Q: The target is a Rieske 2Fe-2S domain-containing protein from Alphaproteobacteria, and the binder is a nanobody.

Target: MMIELCPSAEIAEGEIKRVDVEGLPAVAIARHEGALYVFPDRCPHADESLAEGWLEDGRVICGVHFAEFDLDTGEVHNPPVGCPNLSFFKCEDRDGTVFALLTGDNANV

Starting nanobody: DVQLVESGGGLVQPGGSLRLSCAASESIFSIYNMAWYRQGPGEQRELVAVILSNGKTYYADSVKGRFTISRDNAKNMVYLLMSNLRPEDTAVYYCNRPRRRPWGQGTQVTVSS

Predicted starting complex, target first:
Amino acid sequence: MMIELCPSAEIAEGEIKRVDVEGLPAVAIARHEGALYVFPDRCPHADESLAEGWLEDGRVICGVHFAEFDLDTGEVHNPPVGCPNLSFFKCEDRDGTVFALLTGDNANV
Amino acid sequence: DVQLVESGGGLVQPGGSLRLSCAASESIFSIYNMAWYRQGPGEQRELVAVILSNGKTYYADSVKGRFTISRDNAKNMVYLLMSNLRPEDTAVYYCNRPRRRPWGQGTQVTVSS
């Protein structure tokens, strides 16, 4: 089920924006090299917001423990041990509005 | 690649303060995020503090409230003000862009009574 998140223009290149969705866990939206990425805002390593972190060289970096997650694959780096990879939601920019598939089978397929 | 030189380390007593400096060979700091890392004896290098190009800062839990990262883009300088130093802060400190190599020689900070 595709859910409306926010206007596409609200996510500048290199920024991460948290979006709260009624009845669902918050998501984060990042723009990197023009492309949008939607993922759970909760860091897989610790209970904290990824939108409070930053993007570096195609990775989302957690602002508390500095775990890094590749935007291409979700692969976790630093610290690598025991931390799950980041998963992504399928998303679309529909006429300047970002939509994402936030329910069901982890729409990042 | 930009040449980065760390300085300002030394021997201090617990509770003391030091300011580390990172000088760049070129005026590129204004467009890059910059970071301080440290490596203590027998430890892996760890990220200590980050300052983004937009000025936002991040700190490892172990140094929050005691260390302050700052930048002076006009002088191509990044600083780390370290307060209330503890023996566990003893390390070689390095500056670089996050995730970038190579590392400079670093500057040694020793906190010992």
């Amino acid at each position: 089920m595709m859910i409306e998140l926010c206007p596409s223009a609200e996510i500048a290149e290199g920024e991460i924006k948290r979006v709260d969705v009624e009845g669902l866990p918050a998501v984060a939206i990042a723009r990197h090299e023009g492309a949008l990425y939607v993922f759970p805002d909760r860091c897989p390593h610790a209970d904290e917001s990824l939108a409070e972190g930053w993007l570096e060289d195609g990775r989302v970096i957690c602002g508390v423990h500095f775990a890094e997650f590749d935007l291409d694959t979700g692969e976790v780096h630093n610290p690598p041990v025991g931390c799950p990879n980041l998963s992504f939601f399928k998303c679309e920019d529909r006429d300047g509005t970002v939509f994402a598939l936030l329910t069901g089978d982890n729409a990042n397929v | 690649d930009v040449q980065l030189v760390e300085s300002g380390g030394g021997l201090v007593q617990p509770g003391g303060s030091l300011r580390l400096s990172c000088a760049a060979s070129e005026s590129i700091f204004s467009i890059y995020n910059m970071a301080w890392y440290r490596q203590g004896p027998g430890e892996q290098r760890e990220l200590v503090a980050v300052i983004l190009s937009n000025g936002k800062t991040y700190y490892a839990d172990s140094v929050k409230g005691r260390f302050t990262i700052s930048r002076d883009n006009a002088k191509n300088m990044v600083y780390l003000l370290m307060s209330n130093l503890r023996p566990e802060d003893t390390a070689v400190y390095y500056c670089n862009r996050p995730r970038r190599r190579p590392w400079g020689q670093g500057t040694q900070v020793t906190v010992s009574s």

How does this design sit?

A: The poses and binding effects described here all come from computation, not measurement. Numbering runs sequentially along each chain, without an antibody scheme.

The nanobody covers target strands and loops that mix hydrophobic and acidic side chains. Its CDR2 residues Val50, Leu52 and Tyr58 gather at target Trp54, while Tyr58 and framework Leu47 meet target Phe66. Binder Lys56 pairs with target Glu52, and CDR1's Asn33 hydrogen-bonds to target Glu56. In CDR3, Pro98 rests against that glutamate, and Arg99 and Arg100 form salt bridges with target Asp57. Each step alters the parent sequence, meaning the best design so far.

Q: If the V50I variant were made, would it be expected to lose grip on the target?

A: Yes, its predicted grip loosens sharply. Binder Val50 lies against target Trp54, and with isoleucine no reliable pose emerges. The space beside that ring may be too tight for another carbon. Valine stays.

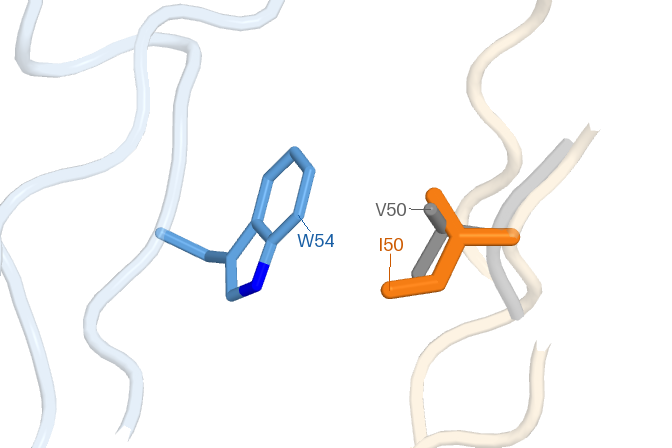
V50I beside target Trp54, with the old side chain gray, the new one orange and target residues blue. Throughout, dashed lines are the polar contacts of just the one model drawn; the text follows the consensus of the predictions, so the two can differ.

Q: Should I expect Y58F to leave binding intact, or change it?

A: Leave it intact, by prediction. Binder Tyr58 hydrogen-bonds to the backbone of target Glu52 and Gly53. Phenylalanine gives up those bonds and the Glu52 contact, but still lies against Gly53, Trp54, Gly63 and Phe66. The ring seems to matter more than the hydroxyl. The parent sequence is unchanged.

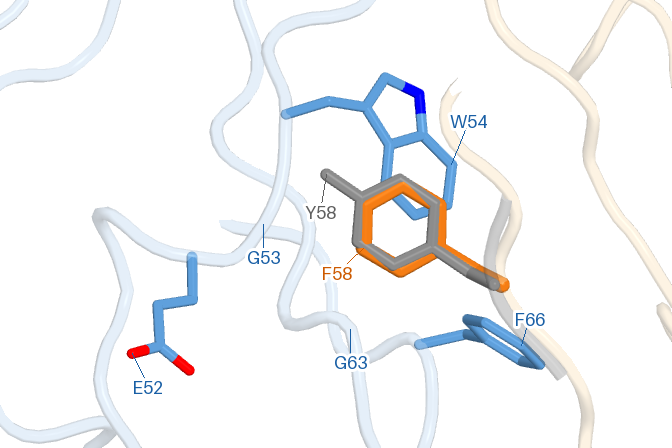
Y58F among target Glu52, Gly53, Trp54, Gly63 and Phe66.

Q: Is P98R+R99W predicted to be the better binder?

A: No, predicted worse. In the parent sequence both CDR3 residues touch target Glu56, and Arg99 forms salt bridges with target Asp57 and Glu68. The variant cannot be placed with confidence. Added bulk or the loss of proline's stiffness could be responsible, but the replacements cannot be judged separately, and neither is kept.

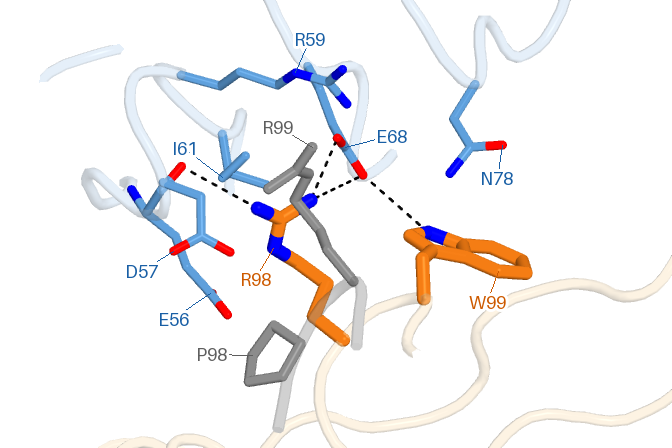
P98R+R99W near target Glu56, Asp57, Arg59 and Glu68.

Q: Is L52Y predicted to bind more strongly?

A: No, it appears to bind far more weakly. Binder Leu52 leans on target Trp54, and the tyrosine variant finds no dependable pose. Aromatic rings can stack, but a long, rigid one probably does not fit here. Leucine remains.

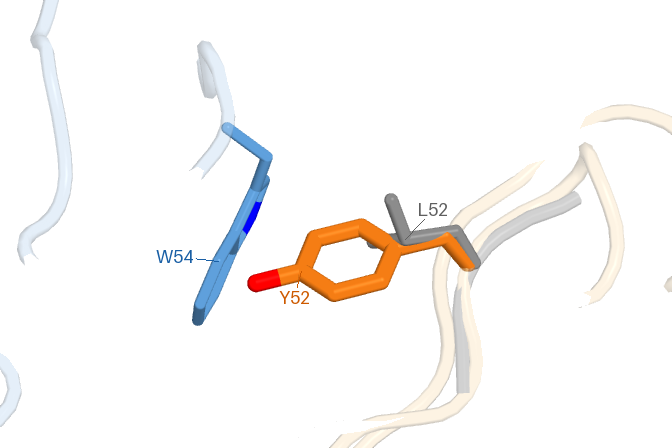
L52Y, overlaid on the parent's pose, beside target Trp54.

Q: Does R99I improve complementarity at the interface?

A: Yes, predicted binding improves. Binder Arg99 pairs with target Asp57 and Glu68, but also sits near the like charge of target Arg59. Isoleucine gives up both the attraction and the repulsion while staying against Glu56 and Glu68, whose carbon stems may suit a nonpolar neighbor. Binder Arg97 now pairs with Asp57, and Pro98 reaches target Trp54. This becomes the parent sequence.

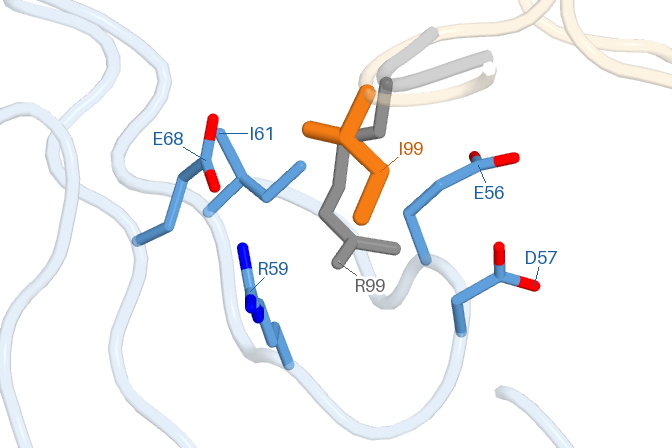
R99I near target Glu56, Asp57, Arg59 and Glu68.

Q: Would P98K be expected to cost the nanobody some grip?

A: Yes, its predicted grip loosens. Lysine keeps proline's contacts with target Trp54 and Glu56 and adds a salt bridge to Glu68. However, binder Ile99 leaves Glu68, and Arg97 loses its bridge to target Asp57. Proline may hold CDR3 in a shape that serves its neighbors, and it is retained.

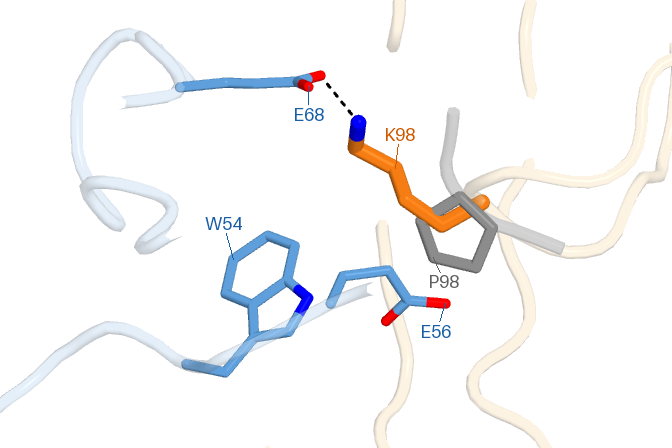
P98K with target Trp54, Glu56 and Glu68.

Q: Should I expect V50L to preserve binding, or change it?

A: Change it, much for the worse, according to the prediction. The variant has no trustworthy pose to compare with Val50's contact on target Trp54. Leucine and isoleucine branch differently yet both fare badly, which points to size as the problem. Val50 stays.

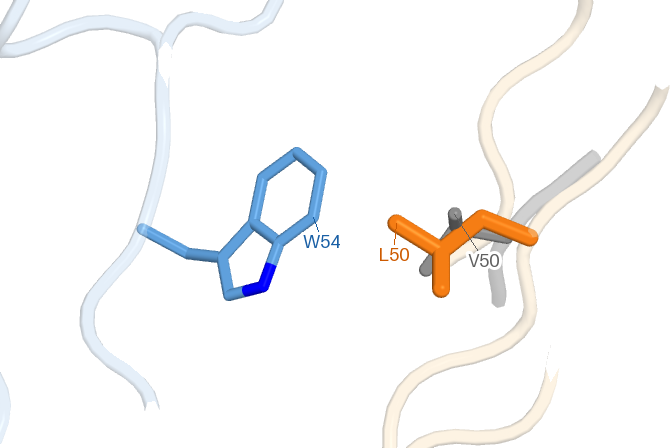
V50L next to target Trp54.

Q: Is P98H predicted to make a better binder?

A: No, predicted far worse. Histidine still touches target Trp54 and Glu56, adds a hydrogen bond to Glu56 and reaches Ile61, and binder Asn33 also settles against Glu56. But binder Lys56 loses its hydrogen bond and salt bridge to target Glu52, and Arg97 parts from target Asp57. The local gains seem to disturb the wider fit, so Pro98 is kept.

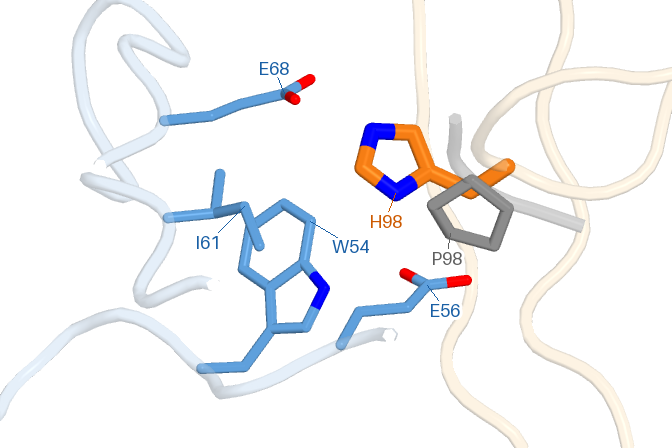
P98H with target Trp54, Glu56, Ile61 and Glu68.

Q: Is S53A+Y58F predicted to bind more strongly?

A: Yes, it appears to. Neither serine nor alanine at CDR2 position 53 touches the target consistently. Phe58 drops the backbone hydrogen bonds, keeps target Gly53, Trp54, Gly63 and Phe66, and now rests against Glu52. Binder Arg97 loses its bridge to target Asp57. These contacts do not clearly explain the gain. Y58F alone was neutral in an earlier parent, and S53A is never tested alone, so the credit belongs to the pair. Both enter the parent sequence.

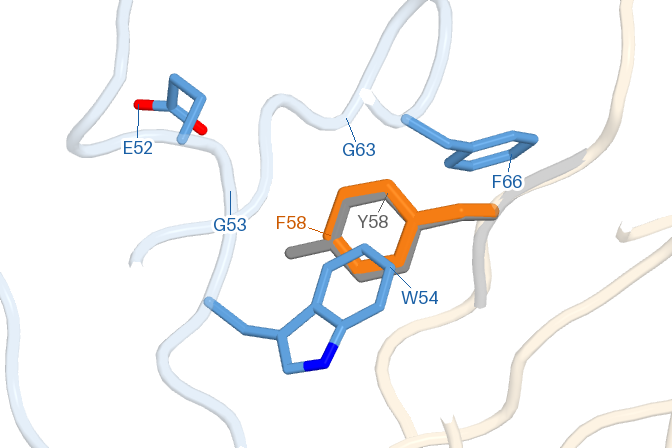
Y58F, from S53A+Y58F, among target Glu52, Gly53, Trp54, Gly63 and Phe66.

Q: Does N33Y+Y59H improve the fit to the target?

A: No, predicted binding worsens greatly. In the parent sequence, binder Asn33 hydrogen-bonds to target Glu56, while CDR2's Tyr59 only grazes target Phe66. The variant yields no convincing pose. A large ring displacing that hydrogen bond is a plausible cause, though Y59H may contribute. Both are discarded.

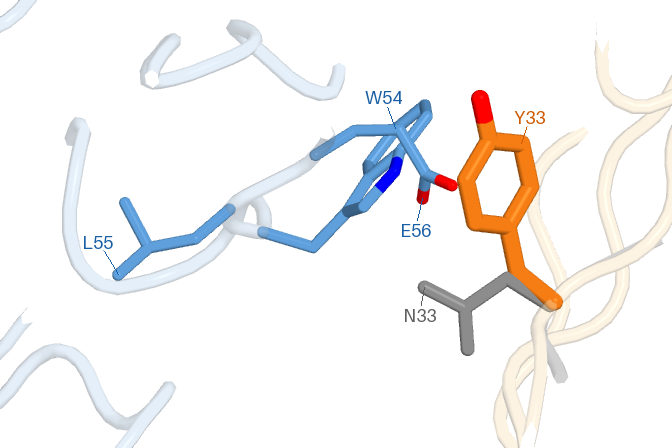
N33Y, overlaid on the parent's pose, near target Trp54, Leu55 and Glu56.

Q: If F58Y+I99V were made, would its grip be expected to slacken?

A: Yes, it is predicted to loosen. Tyr58 regains the backbone hydrogen bonds to target Glu52 and Gly53, though it no longer nestles against Glu52. In this parent, binder Ile99 touches target Glu56, Asp57, Arg59 and Glu68, whereas valine reaches only Glu56 and Asp57. Shorter reach may hurt, but this step cannot separate the replacements. Neither is adopted.

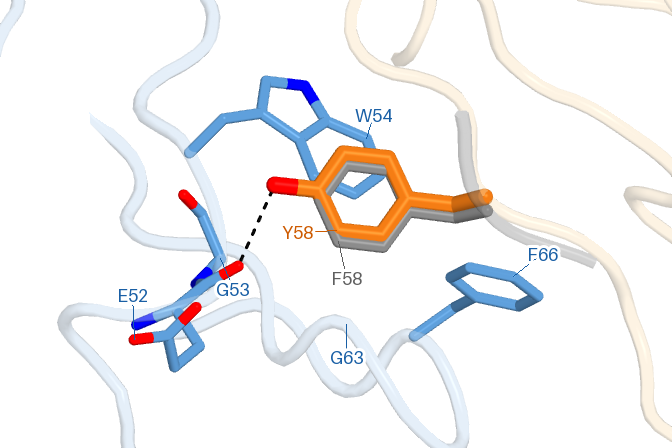
F58Y, from F58Y+I99V, with target Glu52, Gly53, Trp54, Gly63 and Phe66.

Q: Should I expect L52Y+I99L to leave binding as it is?

A: No, expect a large change for the worse. With no credible pose, neither Leu52's contact with target Trp54 nor Ile99's around target Glu56 and Glu68 can be followed into the variant. L52Y was already very damaging alone, so this says little about leucine at 99. The parent sequence stands.

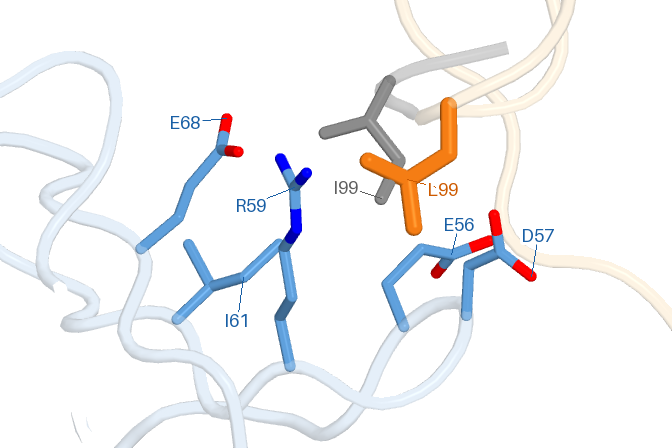
I99L, from L52Y+I99L overlaid on the parent's pose, near target Glu56, Asp57, Arg59 and Glu68.

Q: Is F58Y+I99K predicted to be the better binder?

A: No, predicted worse. Tyr58 again trades its snug contact with target Glu52 for backbone hydrogen bonds. Lys99 bonds to the backbone of target Glu56 and touches Glu68, but brings positive charge back beside target Arg59, and binder Pro98 slips off target Trp54. Repulsion would agree with the result for R99I, although F58Y could share the blame. Neither carries forward.

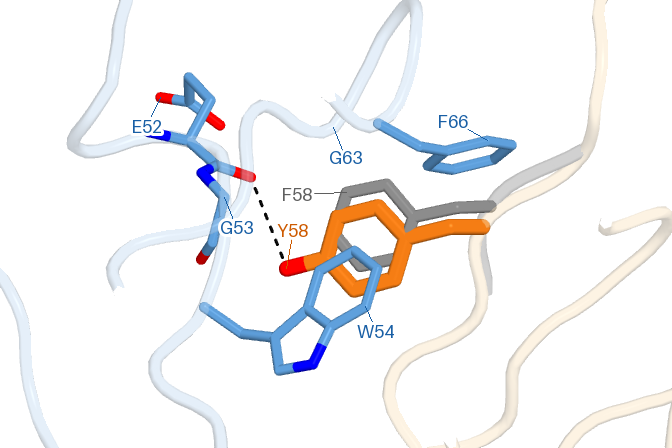
F58Y, from F58Y+I99K, with target Glu52, Gly53, Trp54, Gly63 and Phe66.

Q: Is I31L predicted to bind more strongly?

A: No, it appears comparable. Neither side chain at this CDR1 position makes lasting contact with the target, so a conservative swap presumably has little to alter. Ile31 stays.

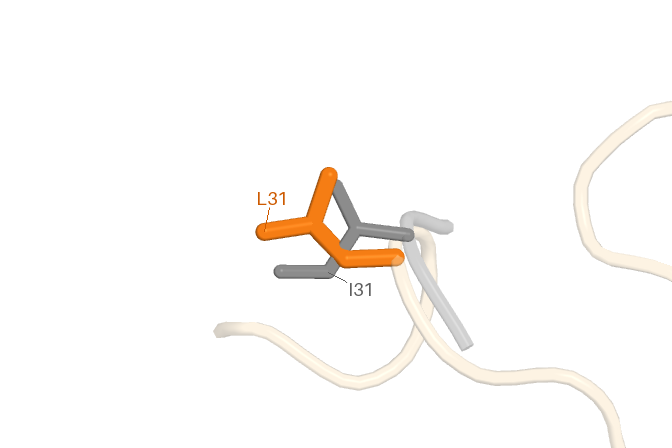
I31L, with no target residue close enough to be drawn.

Q: Does I99L improve complementarity?

A: Yes, predicted binding improves. Leucine keeps isoleucine's contacts with target Glu56 and Glu68 and no longer touches Asp57 or Arg59. The contacts alone do not explain the gain, though branching farther from the backbone may seat the side chain more comfortably. Leu99 joins the parent sequence.

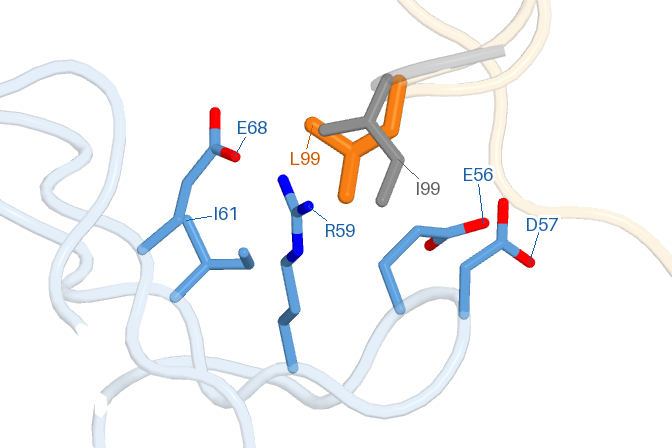
I99L near target Glu56, Asp57, Arg59 and Glu68.

Q: Would N33R+Y59F be expected to lose grip?

A: Yes, its predicted grip loosens severely. In the parent sequence, binder Asn33 bonds to target Glu56, and Tyr59 just brushes target Val64 and Phe66. Arginine could in principle pair with the glutamate, yet no reliable pose results. Position 33 may lack room for large residues, but both variants there also alter position 59, leaving the cause open. The pair is dropped.

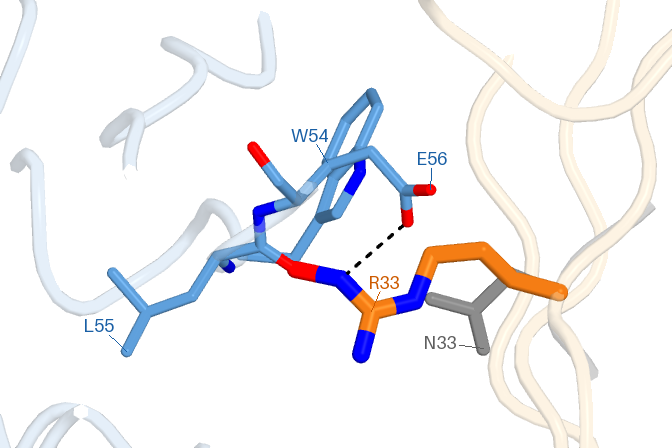
N33R near target Trp54, Leu55 and Glu56.

Q: Should I expect L99V to leave binding intact, or change it?

A: Change it, with a large predicted loss. Binder Leu99 spans target Glu56 and Glu68, while valine touches only Glu56. Valine also misses Glu68 in F58Y+I99V, which suggests that reaching it matters. Leucine is kept.

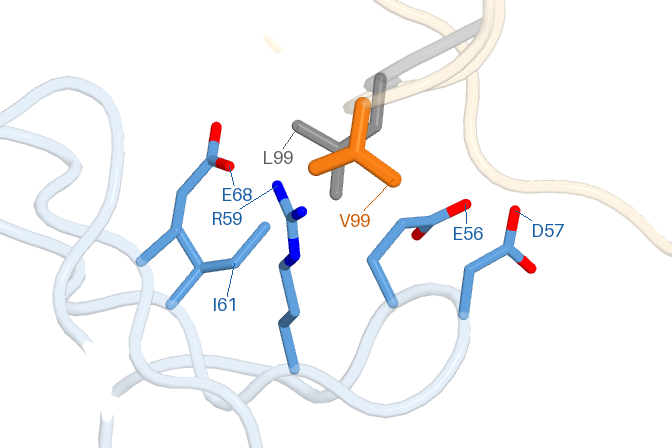
L99V near target Glu56, Asp57, Arg59 and Glu68.

Q: Which design comes out best overall?

A: The one carrying S53A+Y58F+R99L relative to the start. It is predicted to bind far better than the starting nanobody, with moderate confidence in the modelled interface.

Final nanobody: DVQLVESGGGLVQPGGSLRLSCAASESIFSIYNMAWYRQGPGEQRELVAVILANGKTFYADSVKGRFTISRDNAKNMVYLLMSNLRPEDTAVYYCNRPLRRPWGQGTQVTVSS

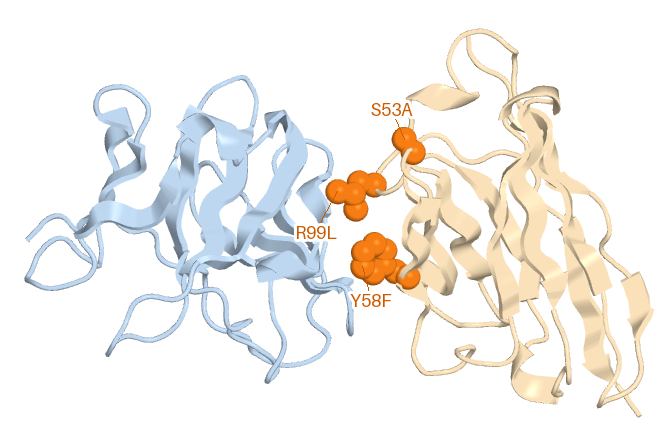
The final complex, with the target pale blue, the binder pale orange and side chains that differ from the start as orange spheres.

Q: What does this target want from a binder?

A: The predictions favor a close hydrophobic fit around target Trp54 and Phe66: small valine at binder position 50, leucine at 52 and an aromatic ring at 58, best as phenylalanine together with Ala53. Binder Leu47 also meets Phe66, though it is never varied. In CDR3, they favor proline at 98 and an uncharged aliphatic residue at 99 long enough to reach target Glu68, with leucine ahead of isoleucine.

The best design also keeps polar links from binder Asn33 to target Glu56, Lys56 to the backbone of target Glu52, and Arg100 to target Asp57, although none is tested alone. The predictions argue against extra bulk at 50 or 52, replacing Pro98, and valine at 99, and more tentatively against large residues at 33 or positive charge beside target Arg59. On this acidic surface, an added salt bridge or hydrogen bond does not by itself bring better predicted binding.